Mutating a minibinder against a cupin barrel protein

The target is a Cupin 2 conserved barrel domain-containing protein from an Acidimicrobiaceae bacterium.

Target sequence: MVLEPGERSPMHHHEHDYIVVVVEGDHVTVEPLEAGSKSAPVVPGHSVFLRKGGTEVAVNSGAVRYRDVQIELLDS

Starting binder: GEKELKPFKIPFTDKDGNENEIIIYVSSYEIPIELVIESIKENLSGIVDEKELNKLLKKVRKRLRKELKKRKKLQ

Backbone model:
Amino acid sequence: MVLEPGERSPMHHHEHDYIVVVVEGDHVTVEPLEAGSKSAPVVPGHSVFLRKGGTEVAVNSGAVRYRDVQIELLDS
Amino acid sequence: GEKELKPFKIPFTDKDGNENEIIIYVSSYEIPIELVIESIKENLSGIVDEKELNKLLKKVRKRLRKELKKRKKLQ
């Protein structure tokens, strides 16, 4: 996924468990459909394992381009 | 966006002996092979034993290097 500063992803649902690997970025905000937003600083190389079932918009709340690699686990 | 590569699937066997697959979504921009490798190693070490994890990482590295080589040809 690639987001310019201030850009928002489409609303999206995760049907599988997945890994997000940050390649570029400094700050991201996640806006879940049914919950409060969470914001955090990020750095290139940061990765996180996330459980399926979430529905959210990702926002580049930083000043530099955000880019990640996403890896889904199909039998999840 | 519109420059995303076709996602590719890589099979693996988990600690319970179940066959599974990962799908990797990478853009046509520079492919960060070692960041992906380290991230898989860190995040899957709890569900894939060391031997199978090493096999998976070799497959991922090989495939990402192949995709990077294709990208260099288009430049």
């Amino acid at each position: 996924m690639v987001l310019e500063p201030g850009e928002r992803s489409p609303m999206h649902h995760h049907e599988h468990d997945y890994i997000v690997v940050v390649v570029e970025g400094d700050h991201v905000t996640v806006e879940p459909l049914e919950a409060g937003s969470k914001s955090a600083p990020v750095v290139p190389g940061h990765s996180v394992f996330l459980r399926k079932g979430g529905t959210e918009v990702a926002v580049n709340s930083g000043a530099v381009r955000y880019r990640d690699v996403q890896i889904e686990l199909l039998d999840s | 966006g519109e420059k995303e590569l076709k996602p590719f699937k890589i099979p693996f066997t988990d600690k319970d002996g179940n066959e599974n697959e990962i799908i990797i979504y990478v853009s046509s921009y520079e492919i960060p092979i070692e960041l992906v490798i380290e991230s898989i190693k860190e995040n899957l070490s709890g569900i894939v034993d060391e031997k199978e994890l090493n096999k998976l990482l070799k497959k991922v590295r090989k495939r990402l290097r192949k995709e990077l080589k294709k990208r260099k040809k288009l430049q």

Every structure and effect described here is computed by prediction, and none is measured.

The first candidate carries I23->K, in the binder's second strand. I23 pairs its backbone with target E72 and rests against target L74. With this mutation, predicted binding gets better, and the candidate becomes the baseline. K23 keeps both contacts, while in the following loop binder S27 engages target M1 and D68, and Y29 leaves target V2 and R67. Lysine may suit the acidic surroundings of E72, but no salt bridge appears, so the cause is uncertain.

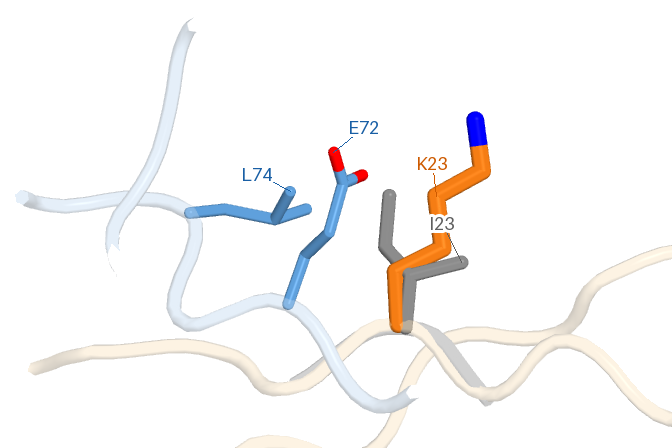
I23->K beside target E72 and L74, with the old side chain gray, the new one orange and the target blue. Each close-up shows one of several predicted models, with close polar atoms joined by dashes; some don't hold up in repeat predictions, and the text doesn't count them.

Next is Y25->H, on the same strand. Y25 pairs its backbone with target Q70, lies against Q70 and E72, and hydrogen-bonds to E72. Should it be adopted, the target is expected to be held about as tightly, and the baseline stands. H25 loses some packing with E72 but keeps the hydrogen bonds, suggesting that a smaller polar ring can do the same job.

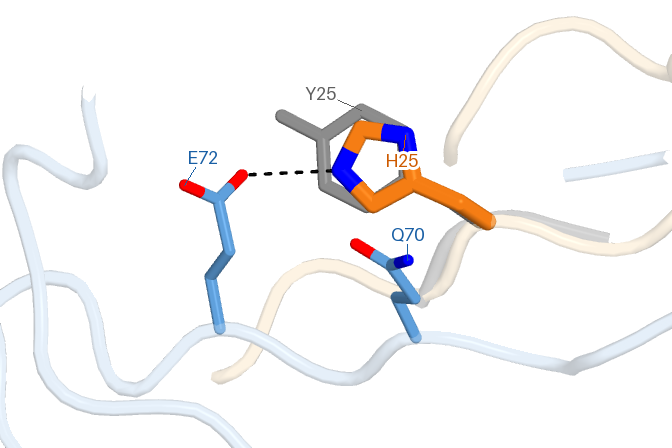
Y25->H with target Q70 and E72.

In E21->Y + S27->M, binder E21 starts out paired with and resting against target L74, while S27 touches target M1 and hydrogen-bonds to the backbones of M1 and D68. Should the binder carry both, its predicted affinity falls, so neither is kept. Y21 preserves the strand contacts, but M27 only grazes target M1 and V2. Losing the serine hydroxyl is the likelier cause, though neither mutation is tested alone.

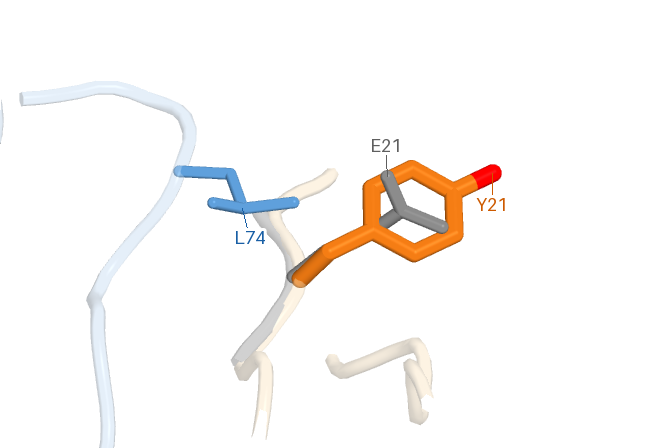
E21->Y with target L74.

S27->P + I47->L replaces that same serine and a binder helix residue that leans on target F49. The binder bearing this pair is predicted to stick better than the baseline, and takes its place. L47 still meets F49, while P27 trades the serine's contacts for packing against target R67, D68 and V69. Proline may stiffen the loop in a shape that fits the target's strand, although the leucine could also contribute.

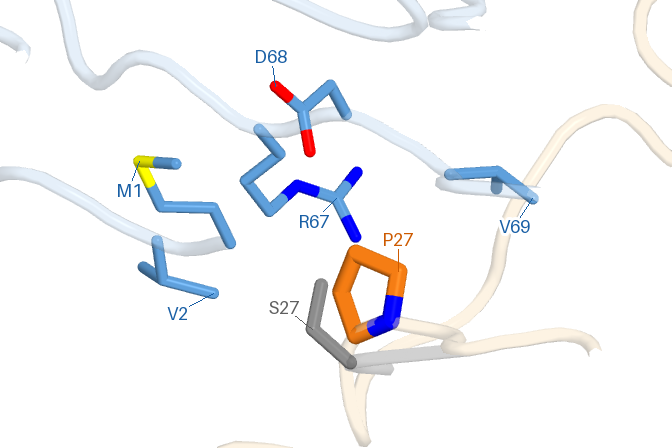
S27->P with target M1, V2, R67, D68 and V69.

E30->D + L35->E alters a binder loop residue whose backbone hydrogen-bonds to target R67 and a helix residue touching target P44 and G45. If these mutations are made, binding is likely to be comparable, and the baseline is unchanged. D30 keeps the bond, which needs no particular side chain. E35 only skims target V21, P44 and G45, so the leucine's packing seems to contribute little.

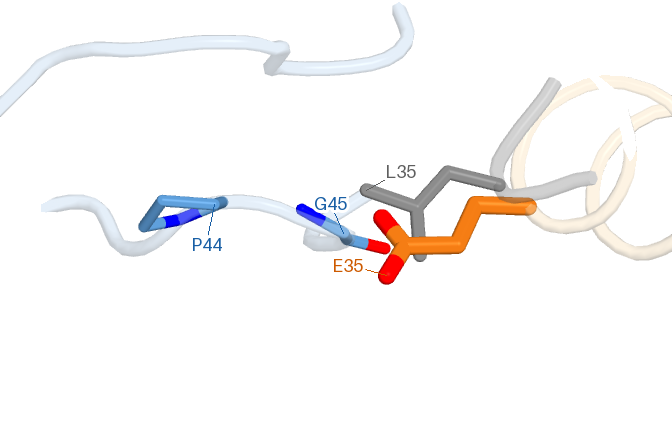
L35->E with target P44 and G45.

Y25->H returns on the newer baseline, where the binder's tyrosine still engages target Q70 and E72. Here predicted binding stays about where it was, and the mutation is not retained. H25 reproduces all the tyrosine's contacts, again suggesting that the rings are interchangeable.

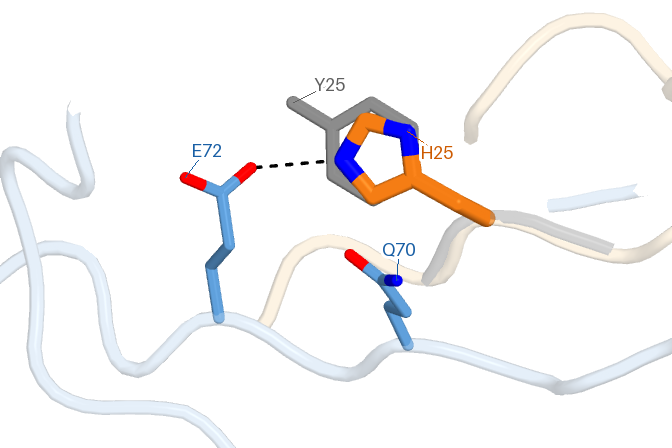
Y25->H beside target Q70 and E72.

E30->N + L35->V + L47->M changes binder residues that contact target R67, the P44 and G45 pair, and F49, respectively. Should the set be adopted, the target is predicted to be held equally tightly, leaving the baseline in place. N30 keeps the backbone bond, V35 reaches only G45, and M47 moves to target L73. Binder I31 also meets target V23, so the small gains and losses may cancel.

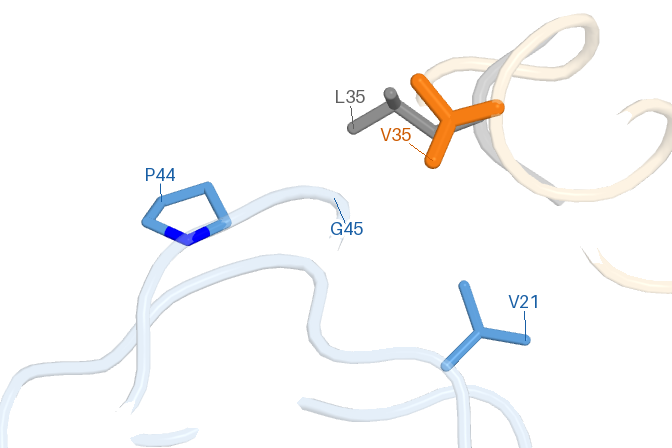
L35->V with target V21, P44 and G45.

I22->V + L35->A shortens a binder strand residue lying against target I71, along with the leucine beside target P44 and G45. Should the binder carry these, its affinity is expected to fall, and both are dropped. V22 still touches I71, A35 only brushes target V21, and binder E30 loses its bond to target R67. Since E35 gave up similar packing without evident cost, the smaller residue at 22, or the two truncations together, may be responsible.

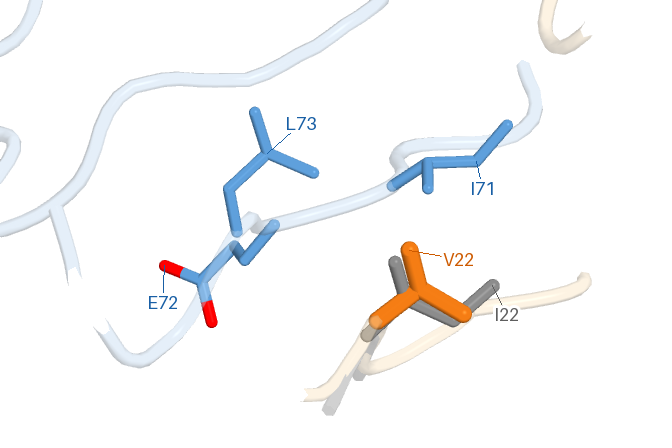
I22->V with target I71, E72 and L73.

Y25->H + L35->W + S39->A combines the ring swap beside target Q70 and E72 with two helix mutations. Binder L35 touches target P44 and G45, and S39 touches target V21. The binder bearing all three sticks better in the prediction and becomes the baseline. H25 keeps the tyrosine's contacts, W35 extends to target V23, and A39 only grazes the surface. Binder K3 gains a salt bridge with target E7, while N43 loses its hydrogen bonds to target S47 and F49. Because H25 alone makes little difference, the gain plausibly comes from the helix, where the broad indole covers more nonpolar surface, but W35 and A39 are not separated.

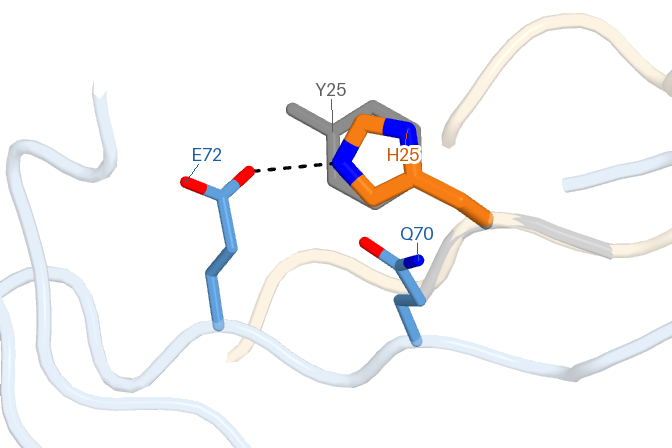
Y25->H next to target Q70 and E72.

K9->Q + E19->N changes a residue of the binder's first strand that rests on target L74 and one of the second that scarcely reaches target D75. If both are made, binding is likely to be comparable, so the baseline stays. Each new residue behaves like its predecessor, suggesting that charge matters little at these positions.

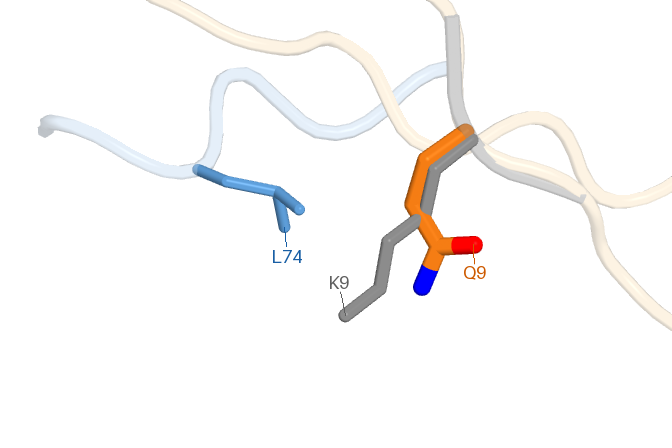
K9->Q with target L74.

In E4->F + H25->S + N43->L, binder loop residue E4 hydrogen-bonds to the backbone of target M1, H25 engages target Q70 and E72, and helix residue N43 lies against target I19 and F49. For this combination, predicted binding gets worse, and it is set aside. F4 touches target M1 and V2, and L43 adds target I71 and L73, but S25 keeps only its backbone pairing and the salt bridge to target E7 disappears. The added nonpolar contact apparently fails to repay the lost ring and polar bonds.

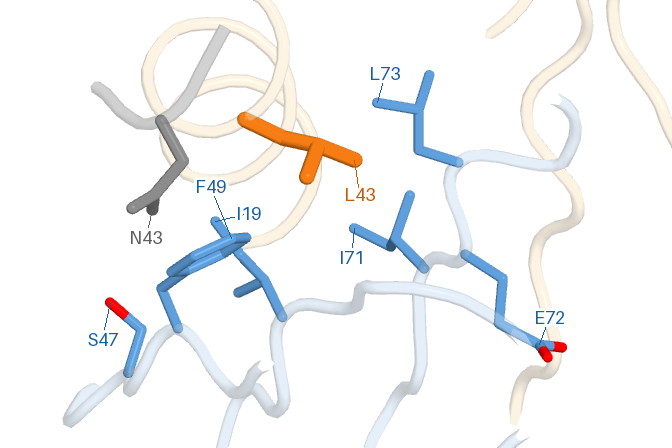
N43->L with target I19, S47, F49, I71, E72 and L73.

W35->Y replaces the binder's indole over target V23, P44 and G45. Should it be adopted, the target is expected to be held just as tightly, and the baseline keeps W35. Y35 covers the same residues, so either large aromatic seems to serve.

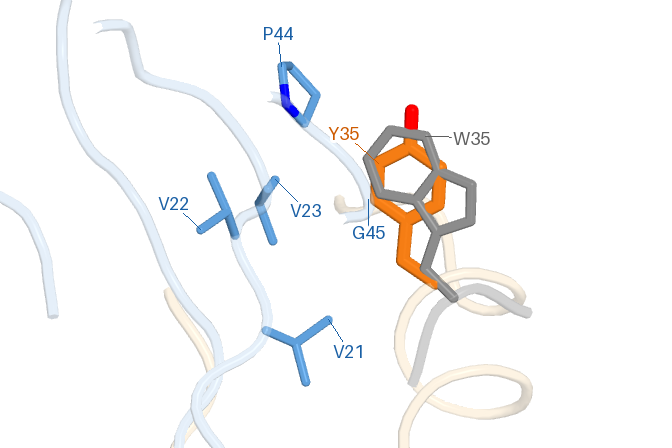
W35->Y with target V21, V22, V23, P44 and G45.

I22->L + P27->R + P32->L alters the binder residue against target I71 and two loop prolines, P27 against target V2, R67 and D68, and P32 against target V23. Should the binder carry them, its predicted affinity falls sharply, and none is kept. L22 retains I71 and adds target L73, but R27 reaches only target M1 and L32 has no stable contact. Binder K3 and E4 also lose their hold. Removing both prolines probably loosens the loop, and arginine may be unwelcome near R67.

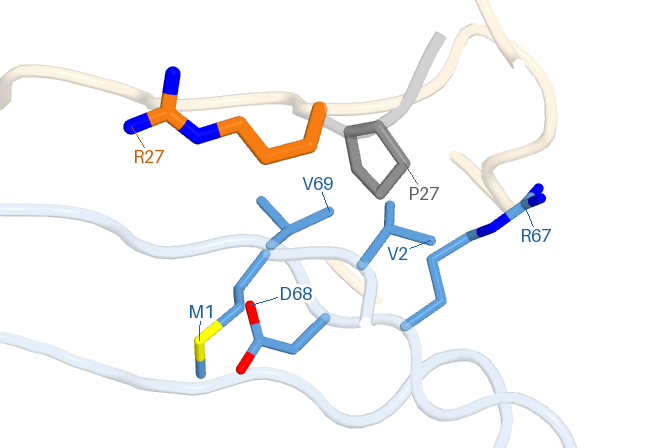
P27->R with target M1, V2, R67, D68 and V69.

E21->R reverses the charge of a binder residue that rests against target L74 and bonds through its backbone to L74 and D75. The binder bearing it is predicted to stick as well as the baseline, which is retained. R21 keeps all these contacts, as expected of a position working mainly through its backbone.

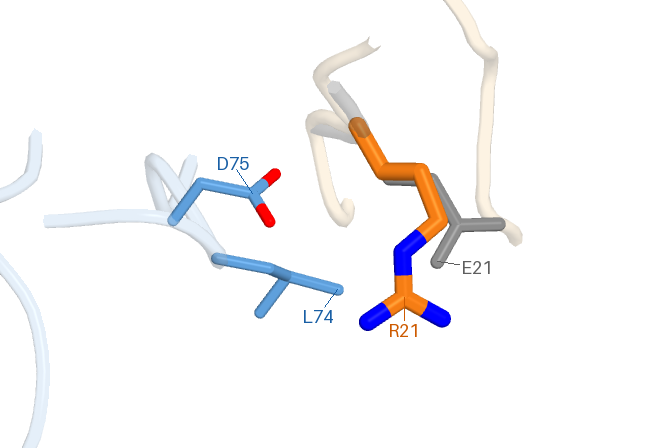
E21->R with target L74 and D75.

E21->D shortens the same residue beside target L74 and D75. If it is made, binding is likely to be comparable, and E21 remains. D21 loses the bond to D75 but stays paired with L74, so the D75 bond appears dispensable.

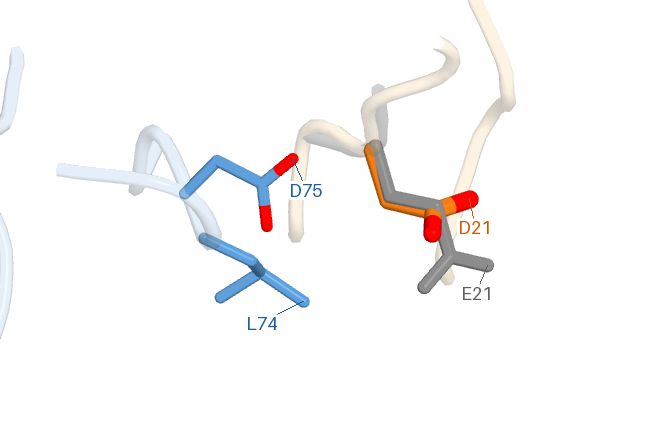
E21->D with target L74 and D75.

In K3->R + V26->W + L44->I, binder K3 touches target V2 and forms the salt bridge with E7, loop residue V26 touches target V69, and helix residue L44 touches target L73. With these mutations, predicted binding gets worse, and the baseline holds. All three keep their partners, and only binder E21's seemingly dispensable bond to target D75 goes. The contacts do not explain the decline, though tryptophan may be too bulky at 26.

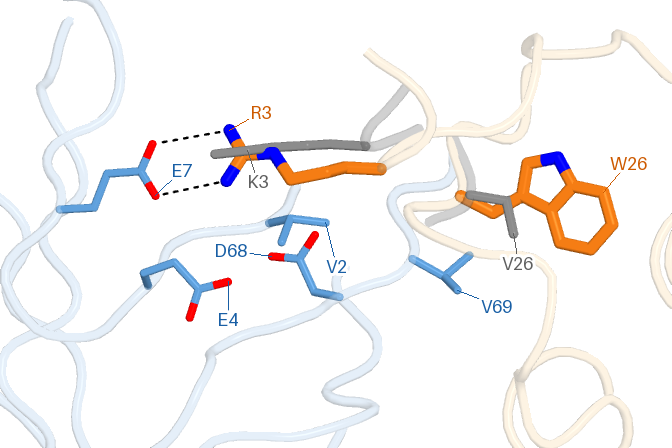
K3->R and V26->W with target V2, E4, E7, D68 and V69.

E19->R + I22->Q + E42->V changes the binder's contact with target I71 and two residues, E19 and E42, that only brush target D75 and S47. Should the set be adopted, the target is predicted to be held far more weakly, so it is discarded. The binder shifts, and its K23 now pairs with target L74. Q22 leaves I71 for target L73 and hydrogen bonds to the backbones of D75 and S76, while R19 and V42 make no lasting contact. A polar amide at a hydrophobic site plausibly upsets the strand register, although Q22 is not tested alone.

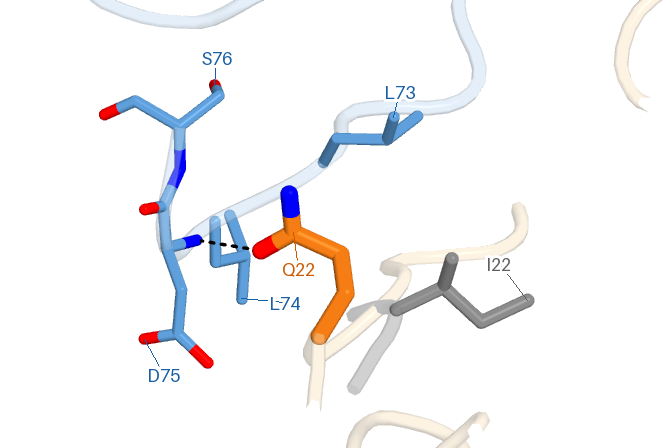
I22->Q with target L73, L74, D75 and S76, the old binder laid onto the new pose.

The best design is therefore the ninth candidate, which accumulates I23->K + Y25->H + S27->P + L35->W + S39->A + I47->L. It is predicted to bind far better than the starting binder, with a confidently modelled interface.

Final binder: GEKELKPFKIPFTDKDGNENEIKIHVPSYEIPIEWVIEAIKENLSGLVDEKELNKLLKKVRKRLRKELKKRKKLQ

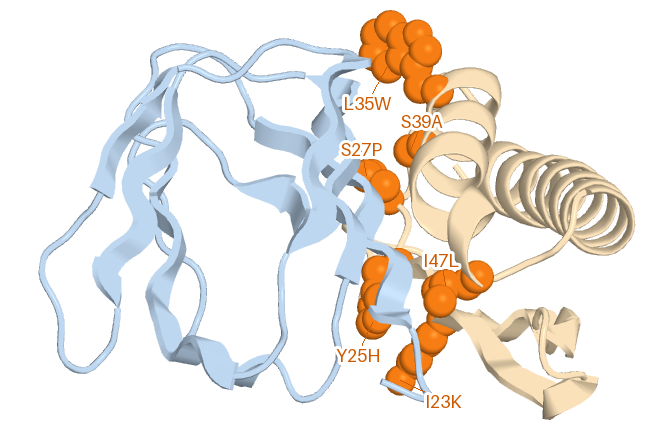
The final complex, with the target pale blue, the binder pale orange and side chains that differ from the start as orange spheres.

The predictions favor a binder whose positions 21, 23 and 25 pair with the target's strand at L74, E72 and Q70. Position 21 accepts either charge, 23 does better with lysine than isoleucine, and 25 suits a ring that can hydrogen-bond to target E72. Nonpolar binder residues I22, I24, V26, V36, I40 and L44 cover target V69, I71 and L73. The favored design also has prolines at 27 and 32, a large aromatic at 35 over target V23, P44 and G45, and K3 and E4 holding the target's amino-terminal stretch.

The predictions weigh against a polar or smaller residue at 22, removal of the prolines, serine at 25 and perhaps bulk at 26. Each of these cautions rests on combined mutations and remains an inference.